Scientist: The target is a bacterial DNA-binding MarR family transcriptional regulator.

Target sequence: MNQEDGQDLIDGAPLWPRGPTSVMHLVRRAAQRTATSWSAAVSSGLTQLQYAVLIVLDELGTCDQQTVGSRAGMDKATGTYVIDRMVQADLVQTHPDAANRRRKLITMTEAGRQLLAQTIVQAKVAEEKVVSRLSEAEQKTLIGLLSRLSGVKLLEGD

Starting binder: MTYEELIAENQRILAELRAAARAGEGLGPEARKEHSKAVRLRAYEGHRRLRFYPRAHFSEFTEAERKRIREVIEEYEAVMLGLVAVFNQ

Backbone model:
């Protein structure tokens, strides 16, 4: 598995006919690197999106499905699919909000908490692999640029 | 809680967690797995509390103090990561 993180063929990089290297192509390549690093570091069976759901619930406690989807970076259809799979795996439970029947509330189970505890440190290892070619200063710069690009606000203390 | 009290409290907890982790090293494989899961959950609880405390009290700490708190968070992570390795052998 050691050869997967460095092979970017300059000759094969897509370019606009008369322009610089495409940001869209590089983001796709970065996403591939993220997936590879996750697969190598995380042994719990959680996907990146399932992990994000558990992190959101860890921070907020019980919250509605729309909030979980927004915070975890999932559209409505993806959120429904991912949450249903997590219910089947006993990582979360859902129940209707008695005060607002249009809301579905989501709570992490004890099994979910155990798997989060296993995964959270492995996810950090995955993150470190993703950015390992960059200096610490470049990592901070990249995070700021990606925050602006995506419209995601950075949290205090990060 | 003051910065010094926060650090001292969490360092005491980490010392207990490291001792508990070492206590599992002599157990048979199945008992060690169960012991490691319990200690990892305890470490995660400390990690979680320390991750969220600075957000609630952000302006109460200097940047140097926040950096030190992050280092203590990393100490929790090191304990947790060592315990996960028991399952990946």
């Amino acid at each position: 598995m050691n050869q997967e993180d460095g092979q970017d063929l300059i000759d094969g990089a897509p370019l606009w006919p008369r322009g610089p290297t495409s940001v869209m192509h590089l983001v796709r390549r970065a996403a591939q690197r993220t997936a590879t690093s996750w697969s190598a570091a995380v042994s719990s069976g959680l996907t990146q999106l399932q992990y994000a759901v558990l992190i959101v619930l860890d921070e907020l406690g019980t919250c509605d499905q729309q909030t979980v989807g927004s915070r975890a970076g999932m559209d409505k259809a993806t959120g429904t699919y991912v949450i249903d799979r997590m219910v089947q795996a006993d990582l979360v439970q859902t129940h209707p909000d008695a005060a607002n029947r249009r809301r579905k509330l989501i709570t992490m189970t004890e099994a979910g908490r155990q798997l989060l505890a296993q995964t959270i440190v492995q996810a950090k290892v995955a993150e470190e692999k993703v950015v390992s070619r960059l200096s610490e200063a470049e990592q901070k710069t990249l995070i700021g640029l990606l925050s602006r690009l995506s419209g995601v606000k950075l949290l205090e203390g990060d | 809680m003051t910065y010094e009290e926060l650090i001292a409290e969490n360092q005491r907890i980490l010392a207990e967690l490291r001792a508990a982790a070492r206590a599992g090293e002599g157990l048979g494989p199945e008992a060690r797995k169960e012991h490691s899961k319990a200690v990892r959950l305890r470490a995660y609880e400390g990690h979680r509390r320390l991750r969220f405390y600075p957000r609630a009290h952000f302006s109460e700490f200097t940047e140097a103090e926040r950096k030190r708190i992050r280092e203590v968070i990393e100490e929790y992570e090191a304990v947790m990561l060592g315990l996960v390795a028991v399952f990946n052998q």

Colleague: The structures and outcomes here are all computed, not measured in an assay.

Scientist: How does the first round go, with binder mutations Y44I, R70A and E77D?

Colleague: The set is computed to be unfavorable. In the starting binder, Y44 on helix 2 hydrogen-bonds to target D58 and rests against L116 and A117. On helix 3, E77 meets target V121 and forms a salt bridge with K124, while R70 grazes target G157. The variant has no reliable placement, and no single mutation can be blamed.

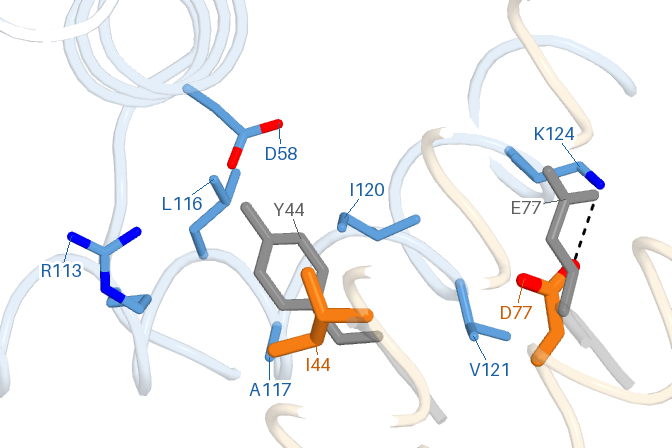
Y44I and E77D near target D58, L116, A117 and K124, with old side chains gray, new ones orange and target residues blue. Here and below, any dashes link polar atoms that lie close in one sampled model; the text counts only contacts that most of the models share.

Scientist: What about K37T with Y44S, both on helix 2?

Colleague: The calculation disfavors them. K37 only brushes target Q114, whereas serine removes the ring covering target L116 and A117. That may be the greater loss, though the new arrangement is uncertain.

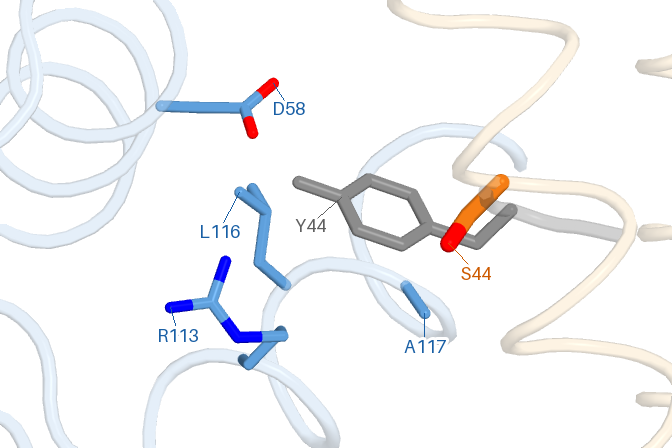
Y44S near target D58, L116 and A117.

Scientist: And R48S and R51L on helix 2, with V84F on helix 3?

Colleague: They are also disfavored. Both arginines form salt bridges with target D58, which neither replacement can do, and phenylalanine adds bulk where valine meets target Q122. Without a dependable model of the complex, either could matter.

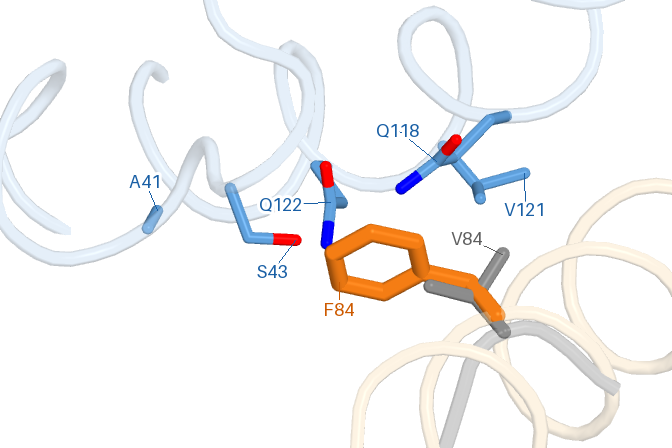
V84F, laid onto the earlier design's pose, near target Q118, V121 and Q122.

Scientist: What does E77M do alone?

Colleague: It is computed to be unfavorable, so the start remains the best design so far. Methionine's position is unresolved, but it cannot pair with the charge of target K124, suggesting that glutamate's salt bridge is useful.

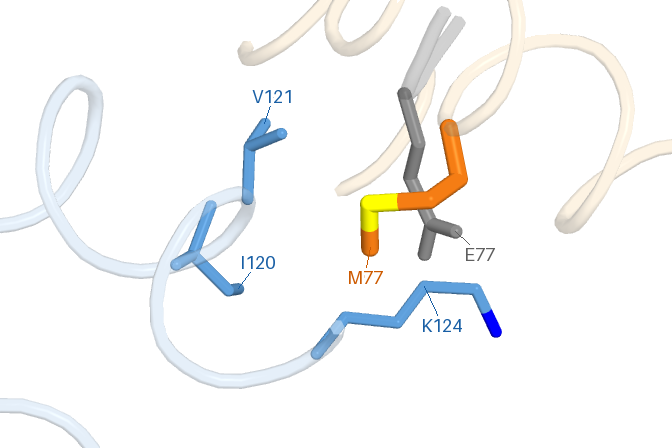
E77M near target I120, V121 and K124.

Scientist: How about R40L on helix 2?

Colleague: It is strongly favored by the calculation and becomes the best design so far. Arginine lies against target Q118, while leucine contacts both A117 and Q118. Binder K37 gains a backbone hydrogen bond to target Q114, and binder L41 and F87 now meet target Q114 and Q118, respectively. A compact nonpolar side chain probably lets the helices settle together.

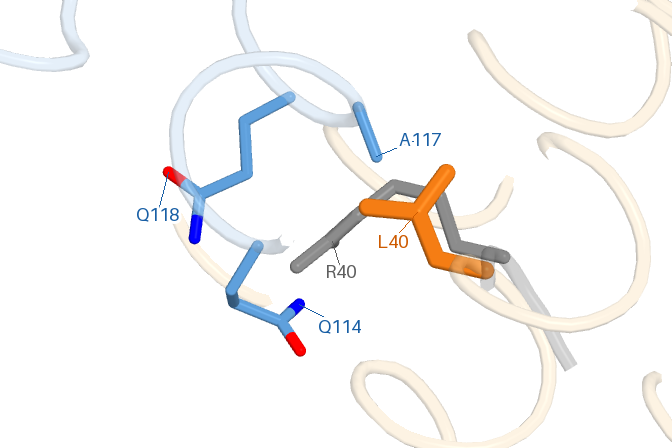
R40L near target Q114, A117 and Q118.

Scientist: With L40 kept, what comes of R48D, F52Q and R55Q along helix 2?

Colleague: That round is computed to be strongly unfavorable, with no trustworthy pose. Beforehand, R48 pairs with target D58, F52 leans on target E59, and R55 pairs with target E59 and D158. Removing positive charges and adding a negative one likely suits this acidic patch poorly.

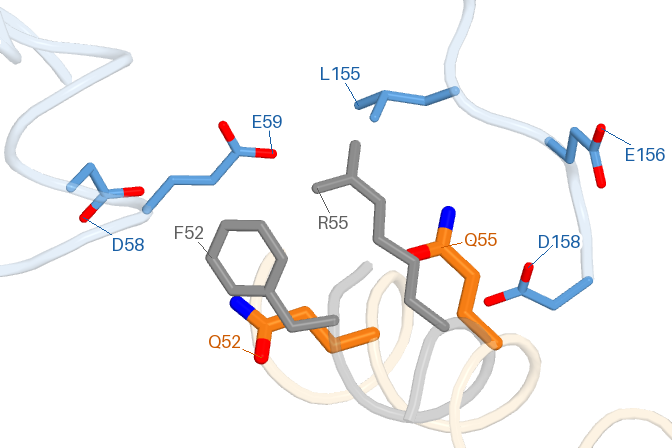
R55Q and F52Q near target D58, E59 and D158.

Scientist: And F58R, farther along that helix?

Colleague: It is computed to be about neutral, so binder F58 stays. Phenylalanine touches target loop residues E156 and G157. Arginine keeps the G157 contact and forms a salt bridge with E156, apparently an even trade.

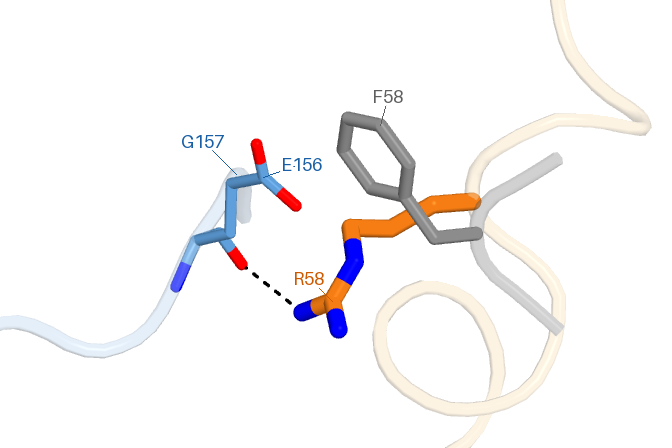
F58R near target E156 and G157.

Scientist: What happens with Y44F and P54F, both on helix 2?

Colleague: The pair is favored by the calculation and carried forward. Without the hydroxyl, F44 gives up the hydrogen bond to target D58 but adds R113 and I120 to its contacts with L116 and A117. Position 54 has no consistent contact before or after in this round. Better seating of ring 44 is a plausible cause, but the mutations are not separated.

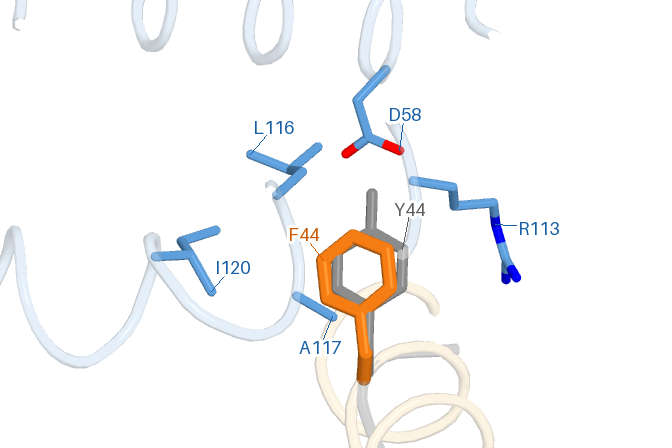
Y44F near target D58, R113, L116, A117 and I120.

Scientist: How does R48Y fare?

Colleague: It is strongly disfavored. Tyrosine still touches target D58, but loses arginine's salt bridge and its hydrogen bond to the D58 backbone. Contact alone seems a poor substitute for that polar pairing.

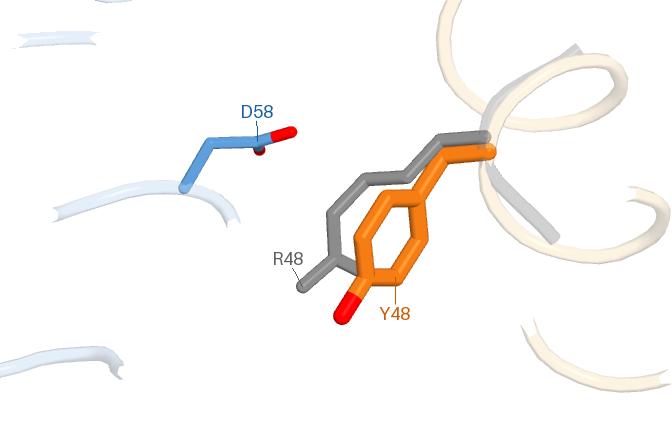
R48Y beside target D58.

Scientist: And F44I?

Colleague: The calculation strongly disfavors it and cannot place the binder with confidence. Isoleucine is nonpolar too, but its shorter, branched shape probably cannot span target R113, L116, A117 and I120 as the flat ring does.

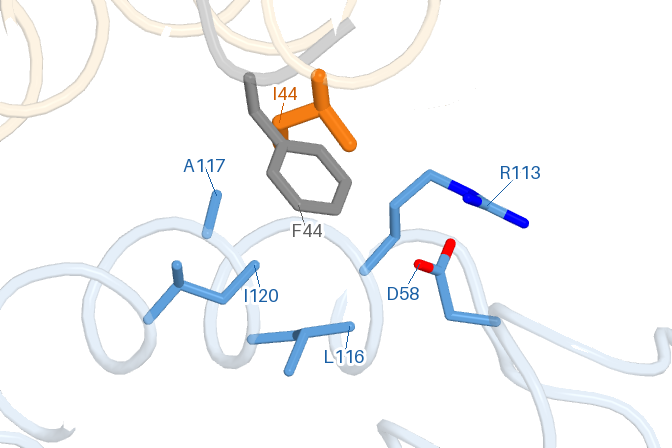
F44I near target R113, L116, A117 and I120.

Scientist: What about A38V and H47Y on helix 2, with F87I on helix 3?

Colleague: Together they are computed to be favorable, and all join the best design so far. Y47 rests on target I120, which histidine hardly reaches. I87 retains the contact with target Q118, and position 38 has no lasting contact either way. Tyrosine's longer reach may help, though the gain belongs to the set.

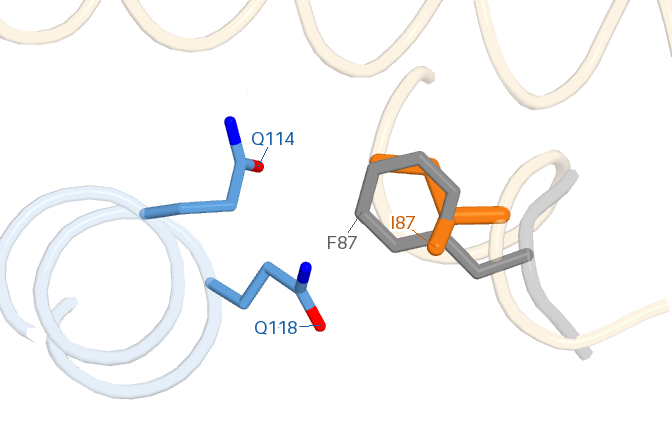
F87I near target Q114 and Q118.

Scientist: What do L40F and E45D do on helix 2?

Colleague: They are computed to be highly unfavorable, leaving no reliable complex. Phenylalanine may crowd leucine's site against target A117 and Q118, while aspartate may be too short to keep E45's salt bridge with target R113.

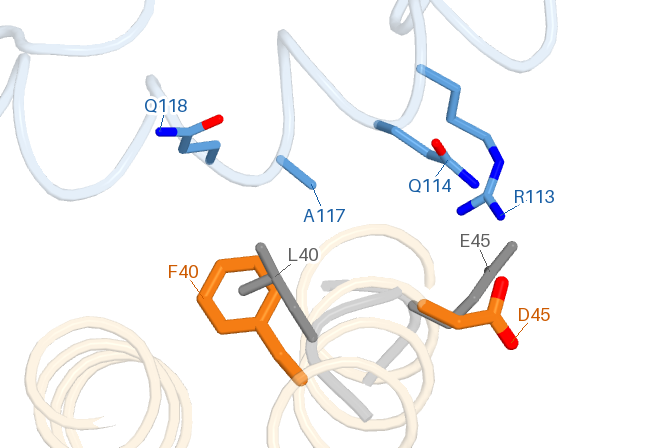
L40F and E45D near target R113, A117 and Q118.

Scientist: And K37R with L41Y, on the same helix?

Colleague: This pair is heavily disfavored. Y41 keeps leucine's contacts with target R113 and Q114 and adds hydrogen bonds to E110 and R113. However, binder R37 loses lysine's hold on target Q114, and binder I87 leaves target Q118. The added bonds apparently do not offset the disturbed fit.

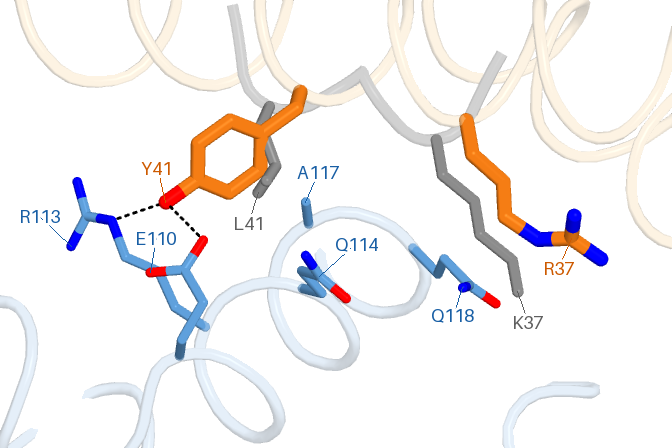
L41Y and K37R near target E110, R113 and Q114.

Scientist: How does L41N do with R70N and E74D on helix 3?

Colleague: The round is disfavored by the calculation. N41 trades leucine's packing for a hydrogen bond to target Q114, and binder I87 again loses target Q118. Those losses may outweigh a new salt bridge from D74 to target K124 and a contact between binder F52 and target D58. Position 70 has no regular partner in either design.

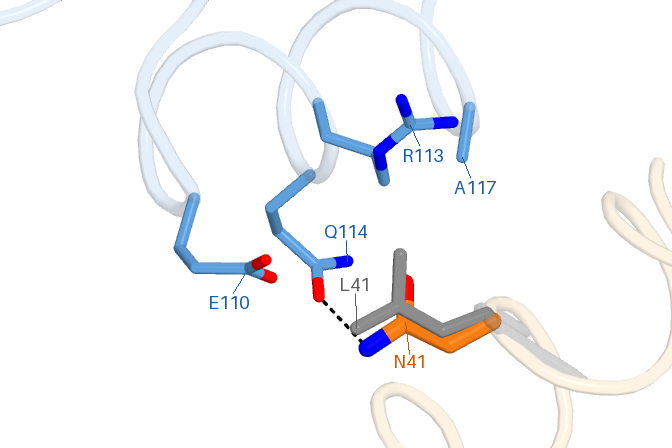
L41N near target R113 and Q114.

Scientist: What about L41H with N88Q, at the end of helix 3?

Colleague: That is computed to be strongly unfavorable. Q88 keeps asparagine's hydrogen bond to target S43 and adds others to Q118 and Q122. But H41 only skims target E110 and R113, and binder K37 and I87 lose their packing against target Q114 and Q118. Every replacement of L41 accompanies the I87 loss, hinting that leucine helps seat the binder, although it never changes alone.

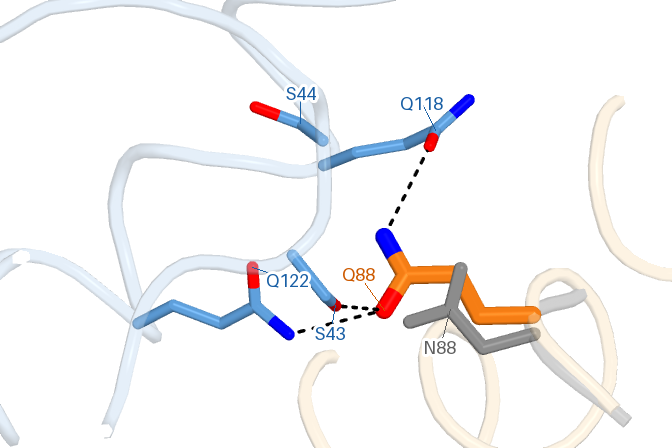
N88Q near target S43, Q118 and Q122.

Scientist: And L81V on helix 3?

Colleague: The calculation finds little difference, so L81 stays. Valine keeps target V121 but no longer reaches V125, and the salt bridge between binder E45 and target R113 disappears. Neither contact appears essential here.

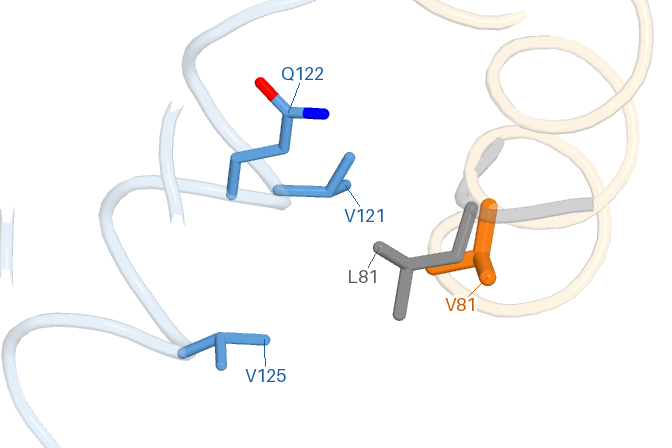
L81V near target V121 and V125.

Scientist: What comes of L40Q, R55A and L81A?

Colleague: They are strongly disfavored by the calculation. Q40 touches target A117 and hydrogen-bonds to its backbone, but loses Q118. A55 gives up the salt bridge to target E59 and merely grazes E156, while A81 loses target V125 and scarcely reaches V121. Any of these could contribute.

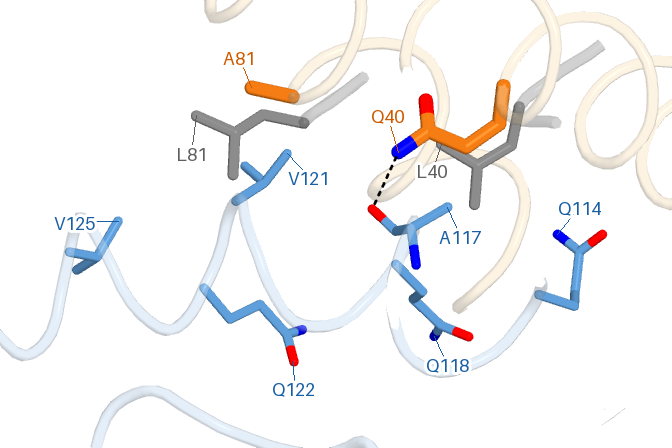
L40Q and L81A near target A117, Q118, V121 and V125.

Scientist: Which design is best overall?

Colleague: The one carrying A38V, R40L, Y44F, H47Y, P54F and F87I. It is strongly favored over the start, and its interface is predicted with confidence.

Its sequence: MTYEELIAENQRILAELRAAARAGEGLGPEARKEHSKVVLLRAFEGYRRLRFYFRAHFSEFTEAERKRIREVIEEYEAVMLGLVAVINQ

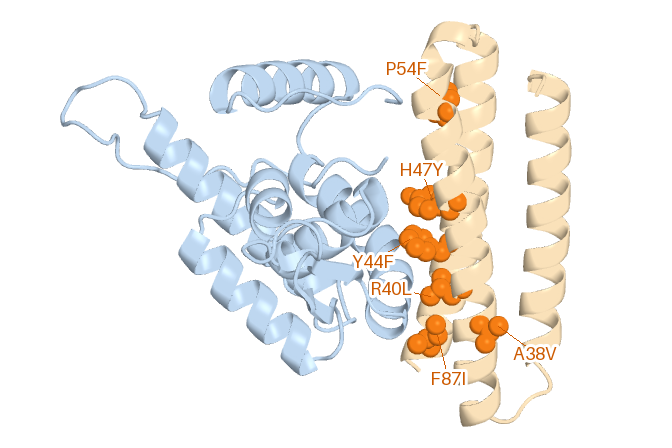
The final complex, with the target pale blue, the binder pale orange and side chains that differ from the start as orange spheres.

Scientist: So what does this target want from a binder?

Colleague: The predictions favor close packing along the target helix from R113 to V125. On the binder, that means leucine at 40 and an aromatic ring at 44, each supported by a single mutation. Combined mutations point less firmly to phenylalanine over tyrosine at 44, leucine at 41 and tyrosine at 47. Binder M80, L81, V84 and I87 extend the nonpolar face, with valine tolerated at 81.

Around that face, the predictions favor complementary charges: binder R48 for target D58, binder E77 for target K124 and, less certainly, binder R55 for target E59. They argue against removing those charges or the ring at 44, and probably against bulky or polar replacements at 40 and 41, even when these offer extra hydrogen bonds.